A minibinder against 2-isopropylmalate synthase

The target was 2-isopropylmalate synthase from Bacilli, the enzyme that catalyses the first committed step of leucine biosynthesis. The sequence used may represent only one domain.

Target sequence: MFKSIKLLRGDNAFAHSSGIHQDGLLKSRDAYEIVHPEDVGLDDMELVLTARSGRHAVKNALEKLGFSNLSTDEFEGIFEGFLKLADAKKEVYDHDLYVIVESYYEKHDASHKNATHYSDQFFDIEDLQVVSNTSFPSASVKVRKGNEVLKASAVGSGPIDALYSAIAEITSMDVKLVEYNINSVSRGKEALGKVKITIEHEGEKYMAKAADTDILKASALAYMNAINSIVVAKLTPVMN

Starting binder, 68 residues: MSKDRFIMVIDFPKDVDIMEILDIVIELYNYLKKYDDVNIEFKIRKDDDGYRIEIEGSDSDDDDEDDE

A model of the two together, with the target as the first chain:
């Protein structure tokens, strides 16, 4: 059950809700600006890299993860791996950087920087299926964690509930969804939908994004990217 | 000419399951994305009184959707 609905059109559109004066909504517009950027728990430092990110941005991100004494050759090799991944998945997260670094040293130094296998700790959605035009919506996901393939399915009150429930079964994490945004990035039947999600785990907030023409797939990818950020936060910083 | 915009605000009490709200939003998104001339944004956030959905649509610009 909802409290109010209001539809406005025109050059001077404004937001309005039940039990709030229009002047209160104008003050909430100011509070909305303050709340929206700050309440996601992220400042201007979005930690998502793309194919348009330069060497300085990637180097800075690597340094924040503890990879600060890279030789020129090491950095350039890792940066090549970054560009290949960014072309494939569009957005590169901190957990991806760990895996890129692991892959570089496996190719160029088989010895000892791989004492921790980062890829074994992160979840990668390989496939998903959602059944929605039914009285009992369901979802199935196939997730890779290192060399292990994990599968789960769930029913839910709707497609997204089923999908997130199946993911939660695989990850065994207790997380709460606190914010969810969709933007259209392009138009028509093939429009990219960009999902931005904020989850909370053990009192901390984690934000992630994904884009896809299938909004349920974008939602699953964003959710998993946020979960992998929790995994990054739990990693020991002693790897230098 | 001026660009048309719309804003819709829906408030839910805090005892509503957020997953039910998400399913409504996703269904609305899939319906509305069929219209080529409109930029659409959905925002769901929790506050102390419940959940607020903000839906904003505007005429598309000549420009790309990317913010560089």
């Amino acid at each position: 059950m909802f409290k109010s609905i209001k539809l406005l059109r025109g050059d001077n559109a404004f937001a309005h809700s039940s039990g709030i004066h229009q002047d209160g909504l104008l003050k909430s517009r100011d509070a909305y600006e303050i709340v929206h950027p700050e309440d996601v728990g992220l400042d201007d430092m979005e930690l998502v890299l793309t194919a348009r990110s330069g060497r300085h941005a990637v180097k800075n991100a690597l340094e924040k993860l503890g990879f600060s004494n890279l030789s020129t050759d090491e950095f350039e090799g890792i940066f090549e791996g970054f560009l290949k991944l960014a072309d494939a998945k569009k957005e590169v997260y901190d957990h991806d950087l760990y895996v890129i670094v692991e892959s570089y040293y496996e190719k160029h130094d088989a010895s000892h920087k791989n004492a921790t296998h980062y890829s074994d700790q992160f979840f990668d959605i390989e496939d998903l299926q959602v059944v929605s035009n039914t009285s009992f919506p369901s979802a199935s996901v196939k997730v890779r964690k290192g060399n292990e393939v994990l599968k789960a399915s769930a029913v839910g009150s709707g497609p997204i509930d089923a999908l997130y429930s199946a993911i939660a079964e695989i990850t065994s994490m207790d997380v709460k969804l606190v914010e969810y945004n969709i933007n259209s990035v392009s138009r028509g039947k093939e429009a990219l939908g960009k999902v931005k999600i904020t989850i909370e785990h053990e009192g901390e907030k984690y934000m992630a994004k994904a884009a896809d023409t299938d909004i349920l797939k974008a939602s699953a990818l964003a959710y998993m990217n946020a979960i992998n950020s929790i995994v990054v936060a739990k990693l020991t910083p002693v790897m230098n | 000419m001026s660009k048309d915009r719309f804003i819709m605000v829906i408030d839910f009490p805090k005892d509503v399951d957020i997953m039910e709200i998400l399913d409504i939003v996703i269904e609305l998104y899939n319906y509305l994305k069929k219209y080529d001339d409109v930029n659409i944004e959905f925002k769901i956030r929790k506050d102390d009184d419940g959940y607020r959905i903000e839906i904003e649509g505007s005429d598309s610009d000549d420009d790309d959707e990317d913010d560089e």

The site combined an exposed strand, running from target K176 to S184, with a neighbouring hydrophobic patch that included I160, Y164, I215 and L216. The starting binder paired its second strand with the target strand and laid its helix across the patch. All structures and all effects on binding came from computational prediction, and none was measured. Each variant was made from the best design so far, called the baseline, and compared with it.

1. The first variant changed E to Q at position 68, the binder's C terminus, where the glutamate had formed a salt bridge with target R52. The modelled interaction was essentially unchanged, and the mutation was not kept. Q68 had no stable contact, and in a shifted pose binder I26 lost its packing on target I215. A salt bridge at the end of a flexible tail probably contributed little.

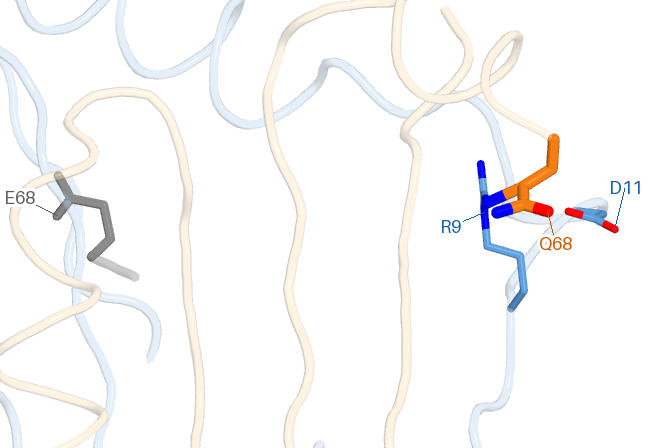
E to Q at position 68 near target R9 and D11, with the old binder superposed on the new pose; in close-ups the old side chain is gray, the new one orange and target residues blue. The close-ups each come from a single predicted structure, whose polar contacts are dashed; the description keeps to bonds found in a majority of the models.

2. In the binder's second strand, K was changed to V at position 43. The lysine had only grazed target Y180 and N181. Predicted binding stayed level, and the baseline stood. V43 packed against target N181, but a small nonpolar contact with a polar side chain apparently offered little.

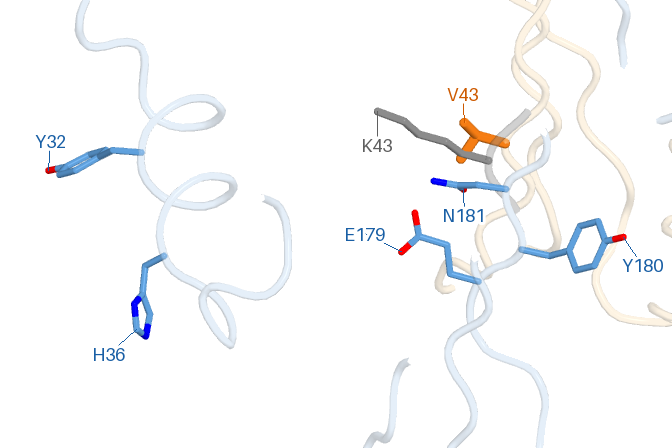
K to V at position 43, with target Y32, H36, E179, Y180 and N181.

3. The mutation D to E at position 66 lengthened a tail residue that had no lasting contact with the target. It made no appreciable difference to the modelled interaction and was dropped. E66 also found no partner, as might be expected when the same charge is retained away from the interface.

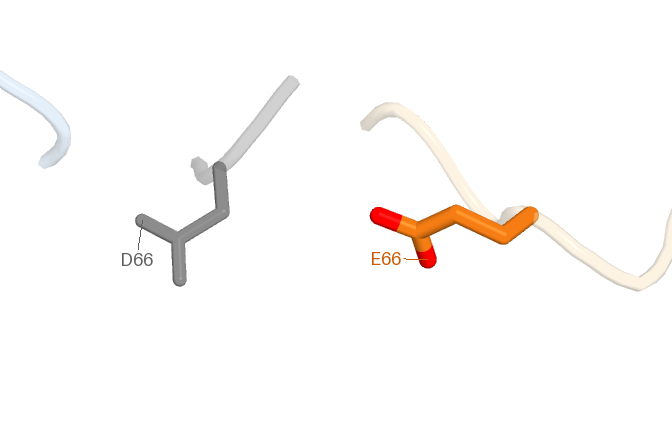
D to E at position 66, with the old binder superposed on the new pose and no target residue close enough to draw.

4. Near the N terminus, S was changed to P at position 2, another residue without a steady target contact. The mutation was expected neither to help nor to hurt and was set aside. P2 remained unengaged. Binder D11 gained a hydrogen bond to target S4, and binder D49 a backbone hydrogen bond to target K3, while binder I26 lost contact with target I215. These changes may have offset one another.

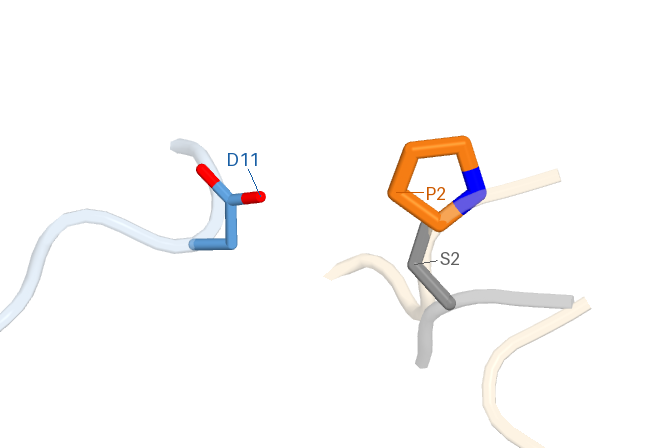
S to P at position 2, with target D11.

5. Changing E to K at position 68 reversed the charge of the residue paired with target R52. The modelled interaction again held steady, and the starting design remained the baseline. K68 made no persistent contact. With both neutralisation and reversal tolerated, the salt bridge appeared dispensable.

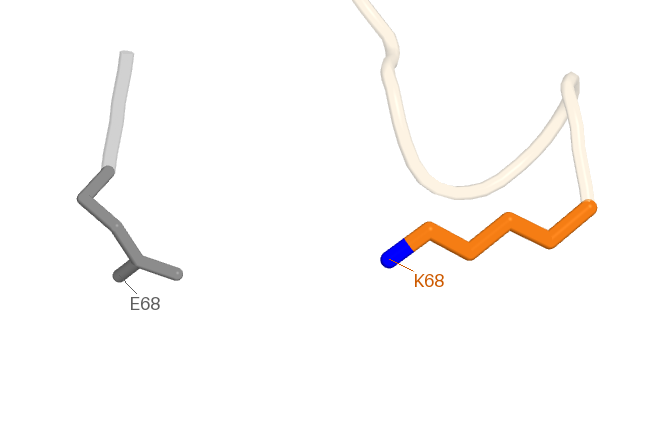
E to K at position 68, with the old binder superposed on the new pose and no target residue within drawing range.

6. This variant combined I to F at position 26, D to G at position 36 and E to K at position 68. Binder I26 had packed on target I160, I215 and L216, D36 had made a backbone hydrogen bond to target R187, and E68 had paired with target R52. The modelled interaction got weaker, and the variant was discarded. F26 kept the isoleucine's partners and added target P159, G36 bonded to target S186 instead, and K68 was unengaged. The pose shifted, and binder D23 stopped packing on target I160, although it gained a hydrogen bond to target S157. Since the tail mutation had been neutral alone, a bulky ring displacing the helix or a glycine loosening the loop was the likelier cause.

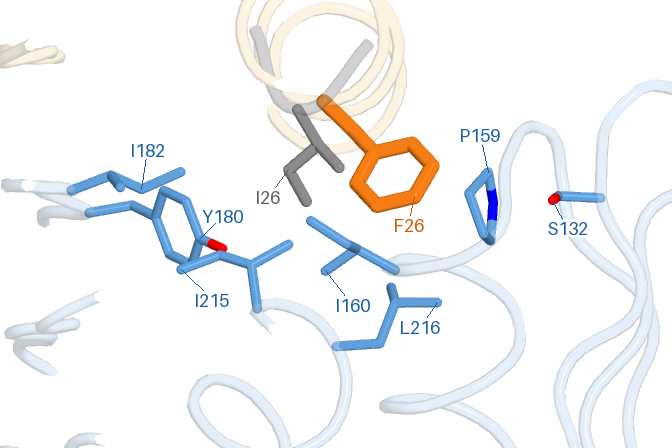
I to F at position 26, with target P159, I160, Y180, I182, I215 and L216 among the residues drawn.

7. The next mutations were D to P at position 11, L to E at position 22 and I to V at position 26. Binder D11 had lightly touched target F2, K3 and S4. In the helix, L22 had packed on target I160, L177 and Y180, and I26 on target I160, I215 and L216. The combination was expected to hurt binding and was rejected. No reliable pose emerged, so new contacts could not be assigned. Burying a carboxylate in the hydrophobic patch was a plausible cause, but proline could also have disrupted the first strand, and valine could have thinned the packing.

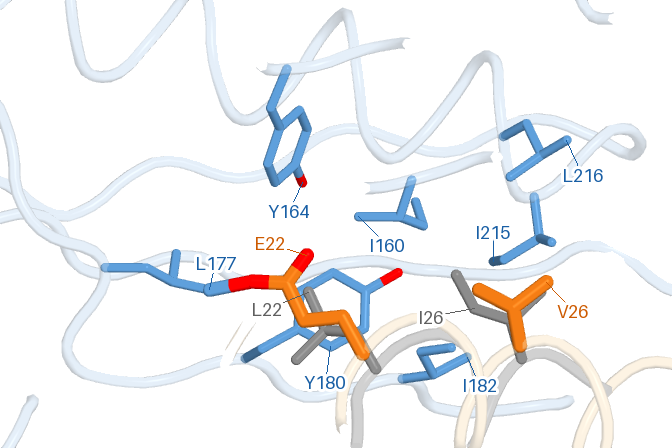
I to V at position 26 and L to E at position 22, with target I160, Y164, L177, Y180, I182, I215 and L216.

8. The binder was changed from K to N at position 43, replacing the lysine that brushed target Y180 and N181. The modelled interaction got stronger, and this variant became the baseline. The pose adjusted, and N43 formed a hydrogen bond to target E179. A short amide probably suited this polar stretch better than a long, mobile lysine or a valine, which has no side-chain hydrogen bond to offer.

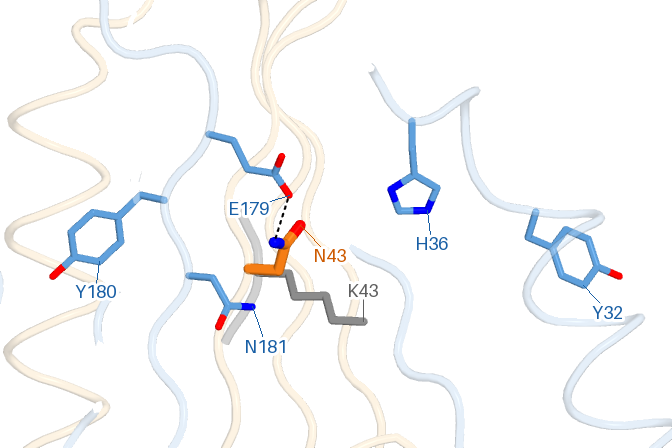
K to N at position 43, with target Y32, H36, E179, Y180 and N181.

9. This variant carried I to V at position 10, D to S at position 23 and Y to A at position 29. Binder I10 had packed on target I5, and Y29 on target I182 and I215. D23 had lain against target G158, P159 and I160 and hydrogen-bonded to the I160 backbone. Predicted binding was about the same, and none of the mutations was retained. V10 lost its contact and A29 kept only target I182, while S23 preserved the hydrogen bond and its contact with target G158. The helix left target L177, but binder M19 reached target I160, I26 reached target Y180, and D17 bonded to target S157. This repacking may have compensated for the smaller side chains.

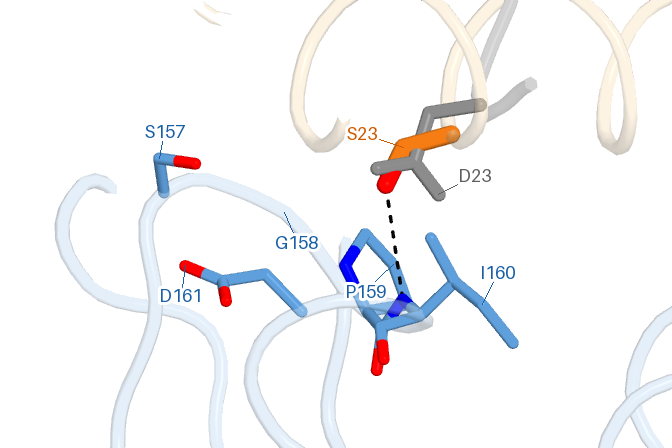
D to S at position 23, with target S157, G158, P159, I160 and D161.

10. Here the mutations were D to E at position 4, R to Y at position 5 and L to F at position 22. Binder D4 had sat near the like charge of target D11, R5 had skimmed target G10 and D11, and L22 had packed on target I160, L177 and Y180. The result was a weaker modelled interaction, so the baseline stayed. E4 gained a salt bridge to target R9 while remaining near target D11, and Y5 grazed target L26. F22 added target Y164 and I182 and a backbone hydrogen bond to target Y180. However, the pose moved, separating binder I26 from target L216 and breaking the bond from binder N43 to target E179. The ring may have won its contacts at the expense of the wider fit, though it was not tested alone.

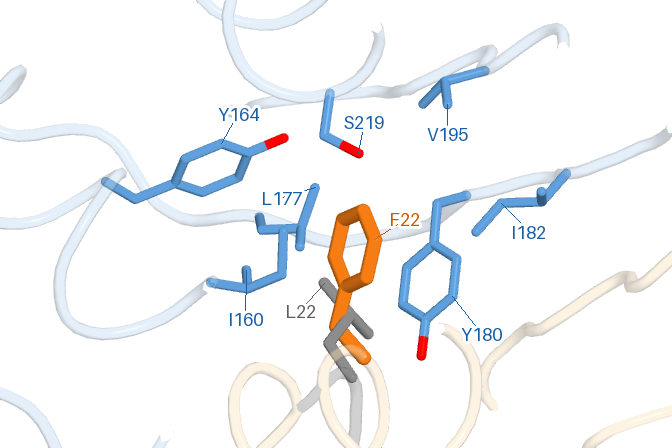
L to F at position 22, with target I160, Y164, L177, Y180, I182, V195 and S219.

11. Another variant joined D to S at position 4, D to I at position 11 and F to L at position 42. In the baseline, binder D4 lay near target D11, binder D11 hydrogen-bonded to target K3 and S4, and F42 made backbone hydrogen bonds to target N181 and I182. The modelled interaction showed no clear change, and the variant was not adopted. S4 and I11 had no stable contacts, whereas L42 kept the strand pairing, which relies on main-chain atoms. Binder I26 gained target Y180, while L22 lost target L177 and E41 lost its bond to target N181. The bonds to the target's N terminus seemed inessential.

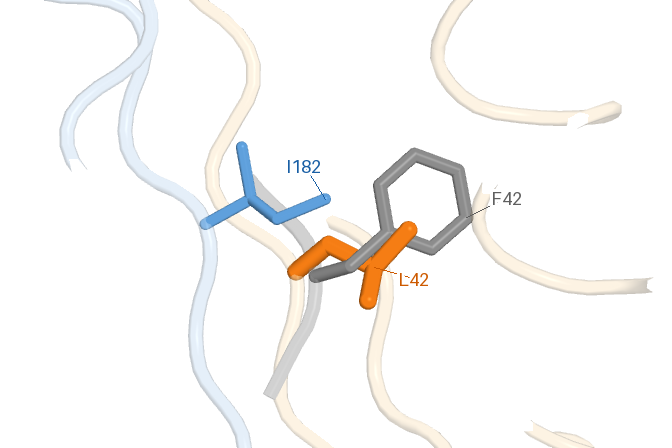
F to L at position 42, with target I182.

12. The mutations K to W at position 33, K to Y at position 34 and D to E at position 49 were made together. Binder K33 had hydrogen-bonded to the backbone of target T213, K34 had just reached target K189, and D49 had made a backbone hydrogen bond to target K3. Together they were expected to hurt, and they were not carried forward. In a shifted pose, W33 packed on target S184 and A191, while Y34 and E49 had no steady partners. Losing the polar anchor at the end of the helix may have outweighed the new packing, but no mutation could be singled out.

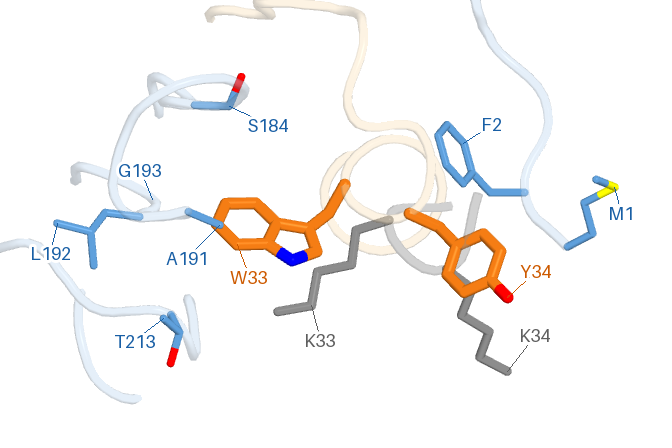
K to W at position 33 and K to Y at position 34, with target S184, A191, L192, G193 and T213 among the residues drawn.

13. D to E at position 4 was then tested alone, altering the aspartate that lay close to target D11. Its predicted effect was neutral, and the baseline was retained. E4 had no lasting contact, and the pose shifted, with binder S60 bonding to target R187. This suggested that the predicted loss in variant 10 had involved position 5 or 22.

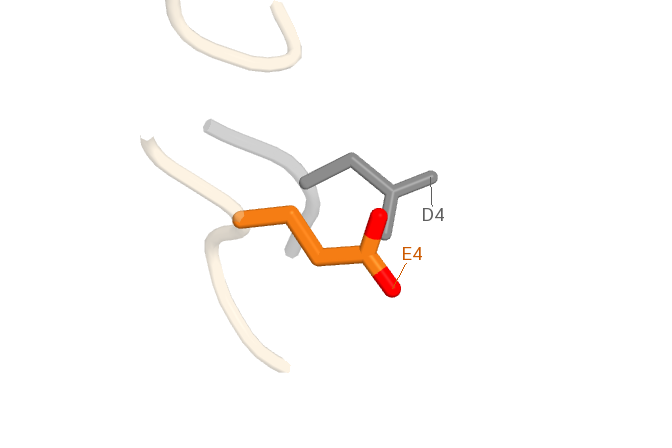
D to E at position 4, with the old binder superposed on the new pose and no target residue near enough to show.

14. In the second strand, I was changed to V at position 44. The isoleucine had both paired with the backbone of target Y180 and packed against that residue. The mutation was expected to help and was incorporated into the baseline. V44 kept the backbone pairing but gave up the packing, and binder I26 now reached target Y180. Removing a methyl group may have let the helix settle against the tyrosine. That contact had also appeared in the neutral variants 9 and 11, so it was at most a partial explanation.

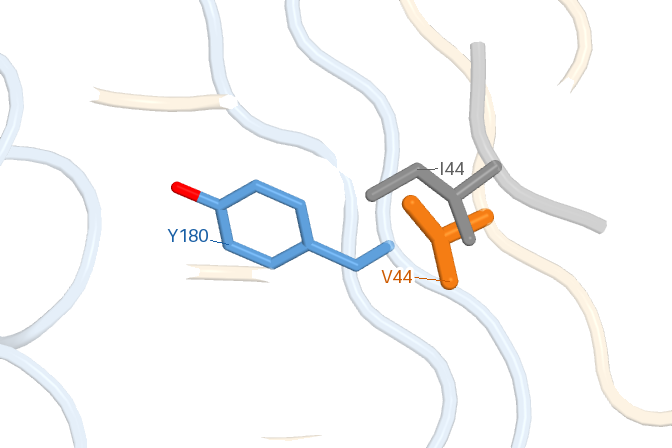
I to V at position 44, with target Y180.

15. This variant introduced L to V at position 22, V to L at position 38 and E to N at position 41. Binder L22 had packed on target I160, L177 and Y180, V38 had no steady contact, and E41 had hydrogen-bonded to target N181 and packed on target N183. The modelled interaction got stronger, and all three mutations entered the baseline. V22 retained target I160 and Y180, L38 lightly touched target S184, and N41 kept the bond to target N181. In the adjusted pose, binder D23 gained a hydrogen bond to the backbone of target D161, while binder R45 lost a salt bridge to target E179. A smaller residue at position 22 may have seated the helix better, although the credit belonged to the combination.

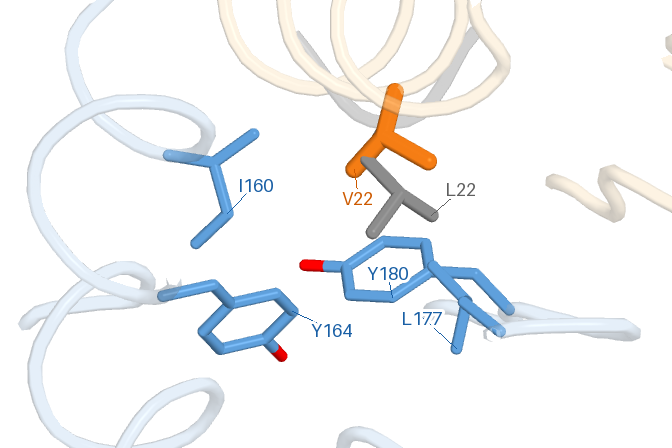
L to V at position 22, with target I160, Y164, L177 and Y180.

16. N was changed to V at position 39, a second-strand residue with no stable target contact. The modelled interaction was much as before, and the mutation was left out. V39 skimmed target S184 and V185. In a shifted pose, binder Y29, K33 and L38 gained hydrogen bonds to target S184, G188 and S186, respectively. The contacts did not explain why these additions brought no predicted gain.

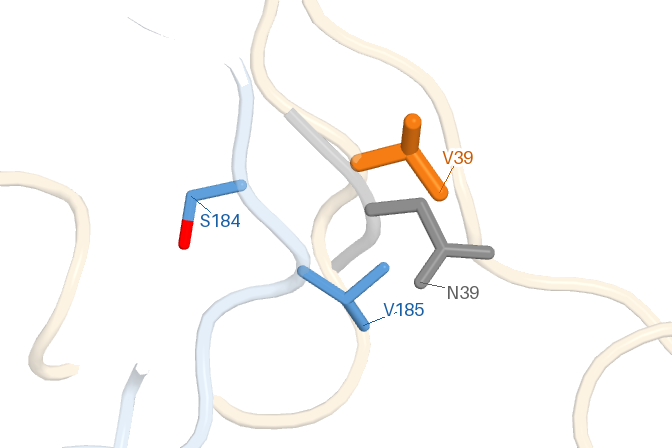
N to V at position 39, with target S184 and V185.

The best design was variant 15, which carried L to V at position 22, V to L at position 38, E to N at position 41, K to N at position 43 and I to V at position 44. Its modelled interaction was far stronger than that of the starting binder, and its interface was predicted with confidence.

Final sequence: MSKDRFIMVIDFPKDVDIMEIVDIVIELYNYLKKYDDLNINFNVRKDDDGYRIEIEGSDSDDDDEDDE

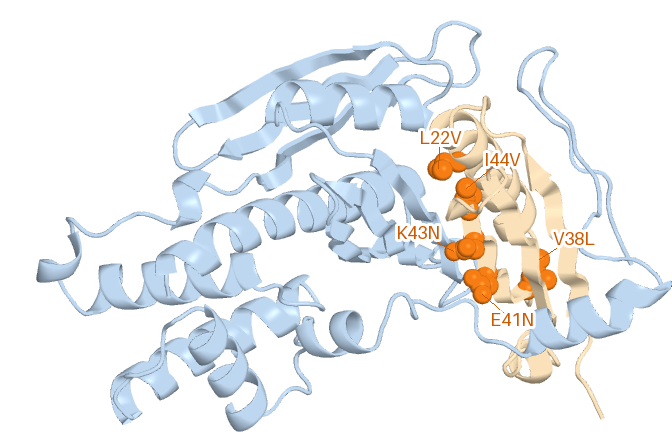
The whole final complex, with the target pale blue, the binder pale orange and side chains that differ from the start shown as orange spheres.

For this target, the predictions favored a paired strand beside a closely fitted helix. The backbones of binder I40, F42, V44 and K46 paired with target S184, I182, Y180 and V178, respectively. Along that strand, short amides at positions 41 and 43 suited target N181 and E179, and valine was preferred to isoleucine at position 44.

On the helix, the predictions favored moderately sized hydrophobic residues: binder I18 and M19 by target L177, and V22 and I26 against target I160 and Y180. Binder Y29 covered target I182 and I215, though alanine was tolerated in one combination. Polar side chains anchored the edges, with binder D23 bonding to the backbone of target I160 and D161, and binder K33 to that of target T213. Mutations near the binder's termini offered no predicted benefit alone. The features to avoid, inferred only from combined variants, were aromatic bulk at positions 22, 26 and 33 and a buried charge at position 22.